Designing a nanobody against a Francisella tularensis Hsp70 family protein

Target, an Hsp70 family protein from Francisella tularensis: NLIHSSRKSIQELGDKVTSAEKEKIEEACKELEAATKGDDKQEIEAKTKALEEAFAPIAQKAYAEQAQAAGAQGGAKAEEPKKEEDG

Starting nanobody, numbered sequentially rather than by an antibody scheme: QVQLQESGGGLVQAGGSLRLSCAASGTISNVLMMGWYRQAPGKEREFVATIFSSGIIYYADSVKGRFTISRDNAKNTVYLQMNSLKPEDTAVYYCAVLTLGGRLRAYWGQGTQVTVSS

Computed backbone of the complex, before any changes:
């Protein structure tokens, strides 16, 4: 499920993911897939973490972009009722 | 659809502690990570801490050693234990969830105020 969702996200993100990032995530997906064919629980857990680590830069960038959009709308305005504000 | 409810904020003296909670409800699937951002008046919303589904954790440098993020997988709930609080920690703290399987959509709570007095 994680593998499927990861591949779908790379596809949906398109140009927002660099070729290098996409390759790292694809390799991690393949390694996790291979690990799931065995029965070494520690290996499966390690490959799961590796996949999430490969996603971490992209995930943090997505948070930051959406946090800036949310912050420009919500948090600062709730504290300062300025509309024509010039930051 | 997706509802995030923060709790645990309030007024505390410097050096004190608070524990924030964020419960996610509604239809949420493919959660990649949960975390906390904060925003002080006149500042940009800044990263505090995140925890991935696998348990991988990241902290902002400004809170390392003082804040601890954790989660309860059964409840879809994330916690932020804040110790050794300082006046500069004063902010609205927002819970956030990032989902996988699409464009990495973030969902945000309405925020809980934390005020640290000296």

All structures and binding effects described here are predicted by computation, and none is measured.

Trial 1. Q: The binder's Phe52, in CDR2, rests against the target's Glu52 and Ala56, and Gly102, in CDR3, makes a backbone hydrogen bond to target Ser9. What do Phe52Tyr and Gly102Asp do together? A: Predicted binding is weaker, and the starting design remains the running best. No reliable pose emerges, so contacts cannot explain the result, and neither replacement can be singled out.

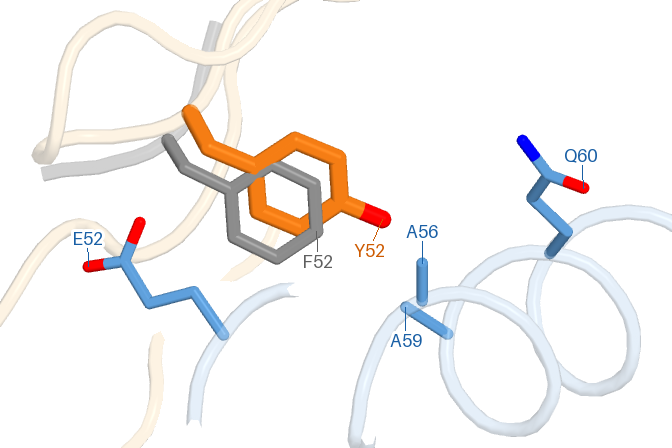
Phe52Tyr near target Glu52, Ala56, Ala59 and Gln60, with the old side chain gray, the new one orange and target residues blue. Dashes in these pictures mark polar contacts in a single prediction; only those that persist from model to model count as bonds in the text.

Trial 2. Q: Ser53, in the binder's CDR2, only grazes target Glu52. How does Ser53Tyr fare? A: The modelled interaction is essentially unchanged, and the replacement is not kept. Tyrosine also just grazes Glu52, while binder Leu32 loses its packing there. The ring apparently finds little to hold.

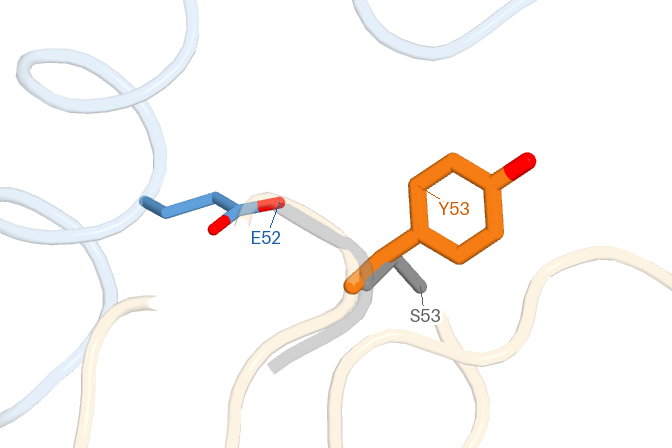
Ser53Tyr beside target Glu52.

Trial 3. Q: The binder's Ile56, in CDR2, lies against target Lys49 and Glu53, and Gly102 bonds through its backbone to target Ser9. What follows from Ile56Glu with Gly102Asn? A: The pair is predicted to destabilize the complex greatly and is dropped. There is no trustworthy pose to inspect. Glutamate might be repelled by Glu53, or the loop may need glycine's flexibility. Both pairs so far replace Gly102, but neither isolates it.

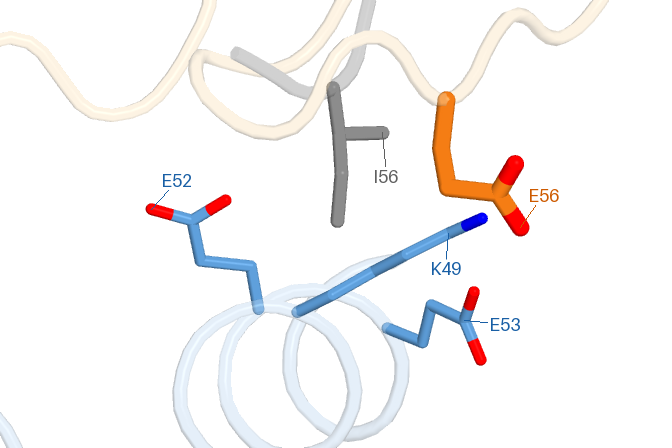
Ile56Glu with target Lys49, Glu52 and Glu53.

Trial 4. Q: Met33, in the binder's CDR1, packs against target Ala59 and Tyr63, with a backbone hydrogen bond to the latter. What does Met33Asn do? A: Predicted binding is much stronger, and this becomes the running best. Asparagine gives up Ala59 but keeps both Tyr63 contacts and adds a side-chain hydrogen bond to it. Binder Leu32 moves from target Glu52 to Phe55, and binder Leu98 gains target Ala62, although binder Tyr37 and Thr50 lose some packing. A short amide probably suits the tyrosine's hydroxyl while letting the neighboring leucines settle on nonpolar surface.

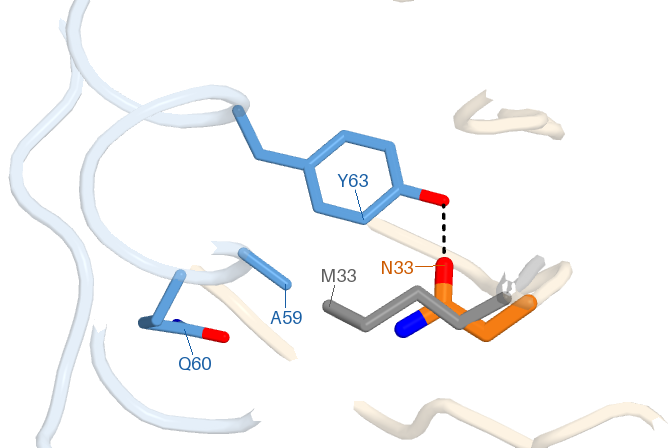
Met33Asn among target Ala59, Gln60 and Tyr63.

Trial 5. Q: Binder Ser53 still makes only glancing contact with target Glu52. What is the effect of Ser53Thr? A: It is predicted to be harmless but no help, so serine stays. Threonine is just as loosely engaged. With small and large side chains faring alike, this position seems peripheral.

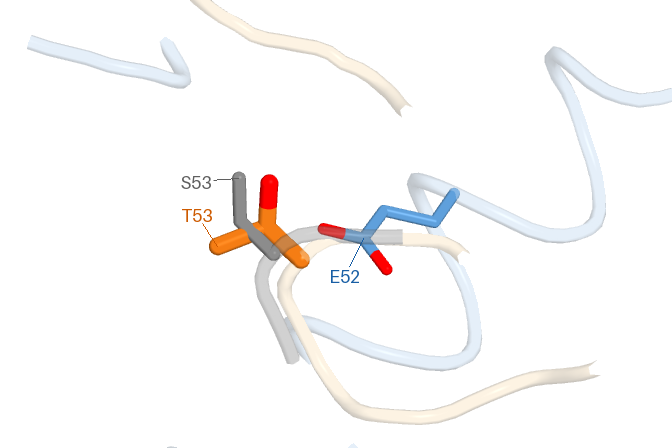
Ser53Thr next to target Glu52.

Trial 6. Q: The binder's Leu32, in CDR1, now leans on target Phe55. How does Leu32Phe compare? A: The variant is predicted to bind worse and is set aside. The ring reaches target Leu2 and Glu52 as well as Phe55, and binder Ser53 gains a hydrogen bond to Glu52, but binder Leu98 loses target Ala62. The extra bulk may disturb the fit nearby, so touching more residues need not help.

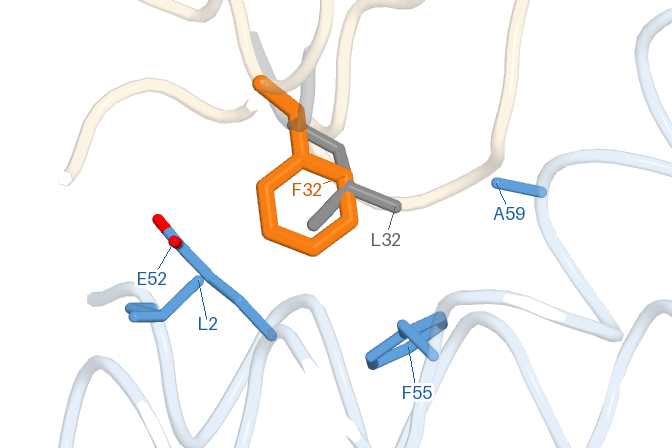
Leu32Phe with target Leu2, Glu52, Phe55 and Ala59.

Trial 7. Q: Leu104, in the binder's CDR3, nestles against target Leu13, Ile58 and Ala62, and its backbone bonds to target Gln66. What happens with Leu104Phe? A: The modelled interaction gets weaker, so leucine stays. Phenylalanine contacts target Ser9, Leu13, Phe55 and Ala62, losing Ile58, and its backbone bond switches to target Glu12. Contacts change along the loop too, with binder Gly102 losing its bond to Ser9. The rigid ring probably fits this nonpolar patch less well and displaces CDR3.

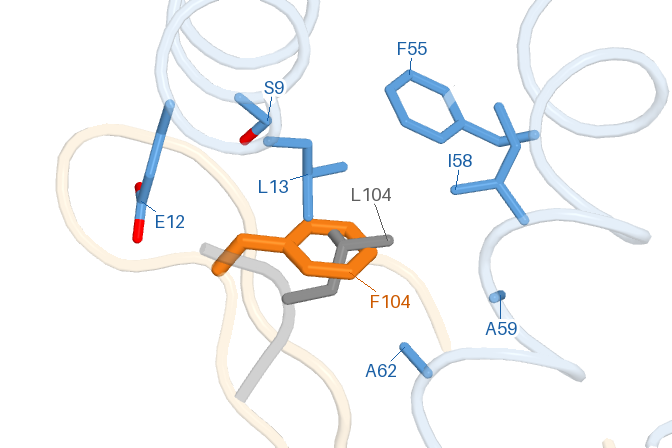
Leu104Phe amid target Ser9, Glu12, Leu13, Phe55, Ile58 and Ala62.

Trial 8. Q: The binder's Arg103, in CDR3, brushes target Glu12 and Leu13, and in the starting design it lies near target Lys16. What does Arg103Gly bring? A: It is predicted to stabilize the complex and joins Asn33 in the running best. Gly103 takes over the backbone hydrogen bond to target Ser9 from binder Gly102, while binder Leu98 and Leu100 each lose a packing contact. Glycine may ease the loop's turn, and removing a positive charge near Lys16 may also help.

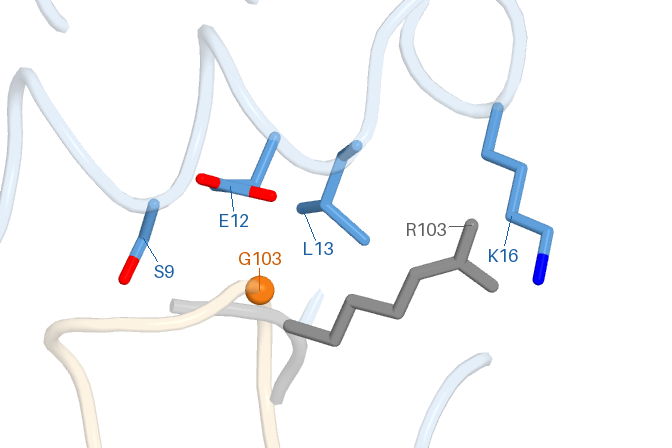
Arg103Gly near target Ser9, Glu12, Leu13 and Lys16.

Trial 9. Q: Val97, in the binder's CDR3, scarcely meets target Tyr63. What comes of Val97Asp? A: Predicted binding is far weaker, and valine stays. Aspartate makes no consistent target contact, and the pose moves. New framework contacts appear, but binder Asn33 loses its side-chain bond to Tyr63, Asn30 its bond to target Ser5, and Leu32 its packing on target Phe55. Valine likely supports the loop from within, where a charge is costly.

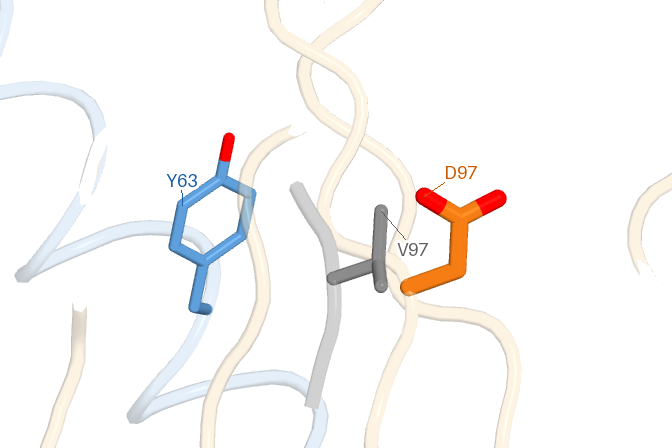
Val97Asp beside target Tyr63.

Trial 10. Q: The ring of binder Phe52 covers target Glu52 and Ala56. How does Phe52Ile fare? A: The design is predicted to bind much worse and is discarded. Isoleucine hardly reaches Glu52, and both it and binder Tyr58 lose Ala56, although binder Leu32 picks up Glu52. A flat ring seems to span this stretch of helix as a shorter, branched side chain cannot.

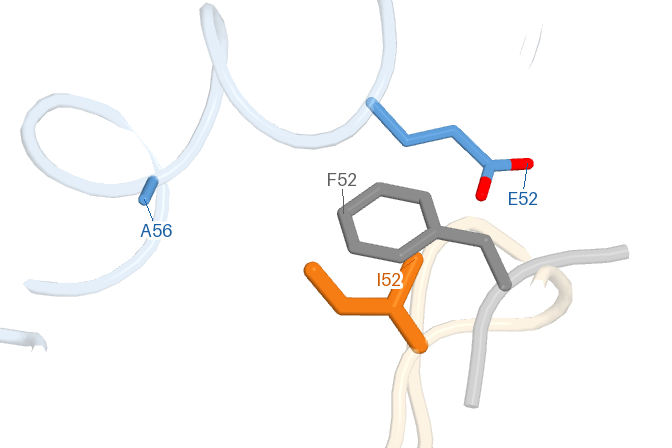
Phe52Ile with target Glu52 and Ala56.

Trial 11. Q: The binder's Leu98, in CDR3, packs against target Ala59 and Tyr63 and bonds to Tyr63 through its backbone. What does Leu98Ile change? A: The replacement is predicted to be harmful and is not kept. Isoleucine retains those contacts and adds target Ala62, but binder Leu104 loses Ala62, and the bond to target Ser9 passes from binder Gly103 back to Gly102. Branching close to the backbone may nudge the loop into a poorer fit.

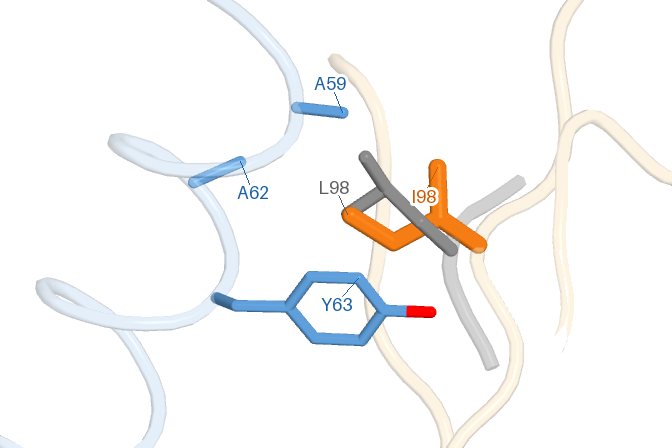
Leu98Ile among target Ala59, Ala62 and Tyr63.

Trial 12. Q: Binder Leu32 still sits against target Phe55. What about Leu32Val? A: The modelled interaction gets much weaker, so the running best stands. Valine contacts target Glu52 instead, apparently too short to reach Phe55. Taken with Leu32Phe, this suggests a site matched to leucine's size and shape.

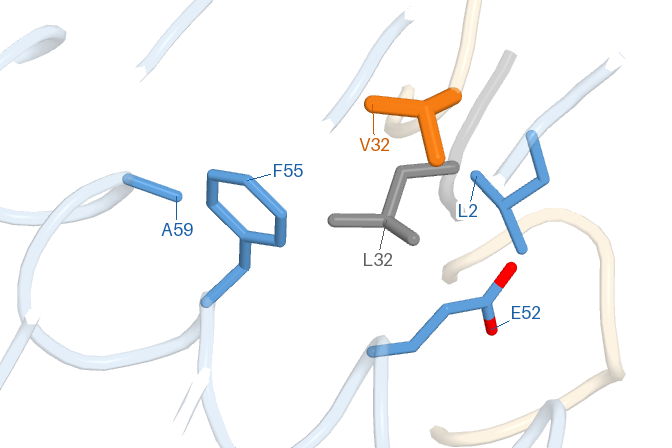
Leu32Val near target Leu2, Glu52, Phe55 and Ala59.

Trial 13. Q: Ala106, in the binder's CDR3, touches target Tyr63 and Gln66, with a backbone hydrogen bond to Gln66. What results from Ala106Met? A: It is predicted to destabilize the complex severely, and alanine stays. Methionine touches both residues but loses the bond, and the binder shifts. Binder Ala96 and Leu98 each lose a contact with Tyr63, and Leu104 leaves target Phe55, despite gains at target Ser5. The longer side chain probably pries open a close fit.

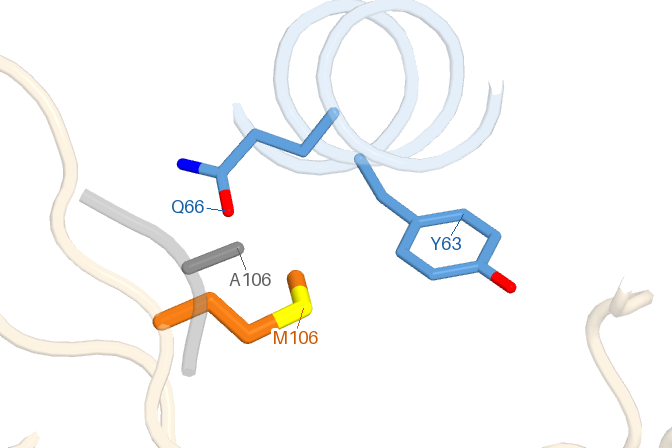
Ala106Met beside target Tyr63 and Gln66.

Trial 14. Q: The backbone of the binder's Gly101, in CDR3, bonds to target Ser9. How does Gly101Asp do? A: Predicted binding is about the same, and glycine stays. Aspartate loses that bond and only skims target Glu12. Meanwhile binder Leu100 gains Ser9, binder Gly102 bonds to Glu12, and binder Lys64 forms a salt bridge with target Glu84, outside the main site. These gains may offset the loss.

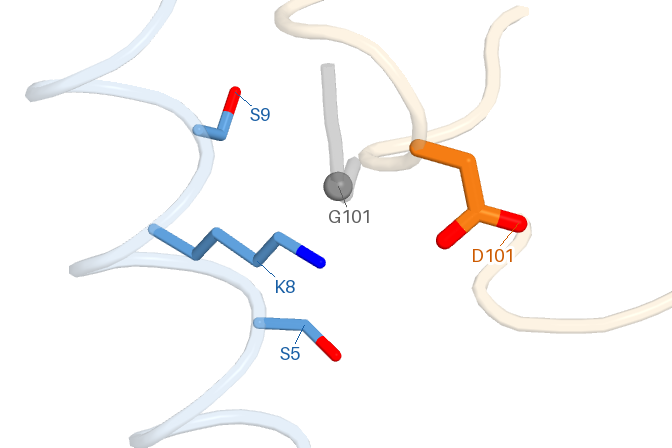
Gly101Asp with target Ser5, Lys8 and Ser9.

Trial 15. Q: In the binder's CDR2, Thr50 lightly touches target Tyr63, and Phe52 lies over target Glu52 and Ala56. What do Thr50His and Phe52Tyr do together? A: The design is predicted to bind better, and both replacements enter the running best. His50 packs against target Gln60 and Tyr63, while Tyr52 keeps phenylalanine's contacts. Histidine plausibly fills space that threonine leaves open, but neither replacement is tested alone. Tyrosine's tolerance here casts suspicion on Gly102Asp in trial 1, though the surrounding sequence differs.

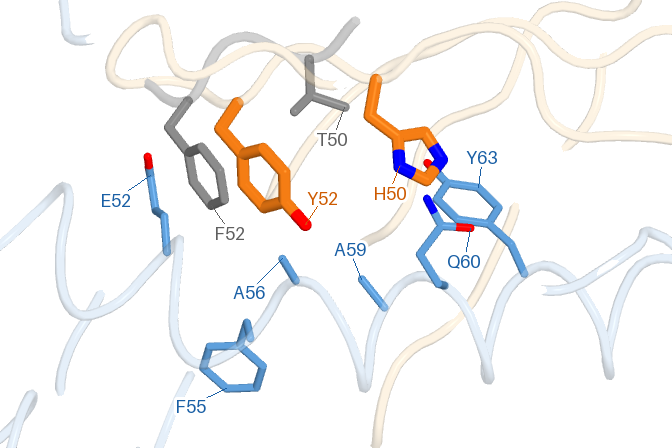
Thr50His and Phe52Tyr with target Glu52, Ala56, Gln60 and Tyr63.

Trial 16. Q: Binder Tyr52 rests on target Glu52 and Ala56, and binder Val97 is barely in reach of target Tyr63. What follows from Tyr52Ile with Val97Ile? A: The pair is predicted to be very harmful and is dropped. Ile52 keeps Glu52, which binder Leu32 and Ser53 now also engage, but it and binder Tyr58 lose Ala56. Ile97 remains marginal at the interface. The echo of trial 10 points to the missing ring, although Val97Ile may contribute.

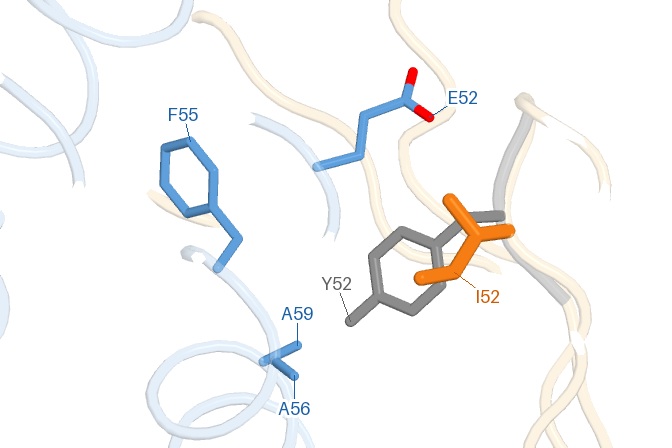
Tyr52Ile near target Glu52, Phe55, Ala56 and Ala59.

The overall best design comes from trial 15, carries Met33Asn, Thr50His, Phe52Tyr and Arg103Gly, and is predicted to bind far better than the start: QVQLQESGGGLVQAGGSLRLSCAASGTISNVLNMGWYRQAPGKEREFVAHIYSSGIIYYADSVKGRFTISRDNAKNTVYLQMNSLKPEDTAVYYCAVLTLGGGLRAYWGQGTQVTVSS

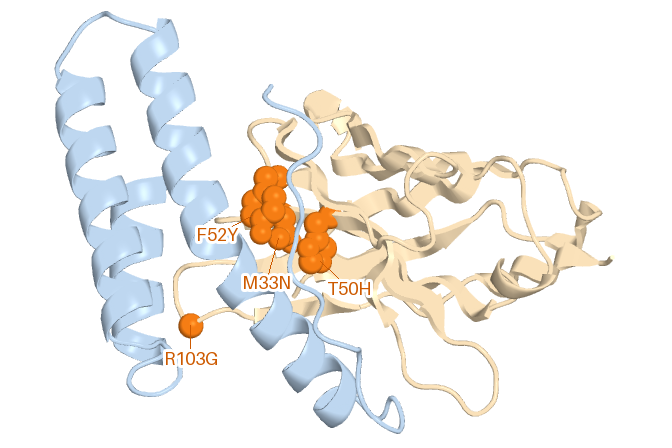
The final complex, with the target pale blue, the binder pale orange and side chains that differ from the start as orange spheres.

The predictions favor a binder that surrounds target Tyr63, with a hydrogen-bonding asparagine at 33, leucine at 98 and a small alanine at 106, which also bonds to target Gln66. They favor leucines at binder positions 32 and 104 for the nonpolar surface around target Phe55, and an aromatic ring at binder 52 over target Glu52 and Ala56, best as tyrosine paired with His50. Glycine at binder 103 suits backbone bonding to target Ser9, and valine at 97 appears to support CDR3.

Binder positions 53 and 101 tolerate the changes tried, without predicted gain. The predictions discourage extra bulk at 32, 104 and 106, side chains that branch near the backbone at 32, 52 and 98, and aspartate at 97. More tentatively, they favor keeping binder Ile56 and Gly102, which are replaced only as part of paired changes.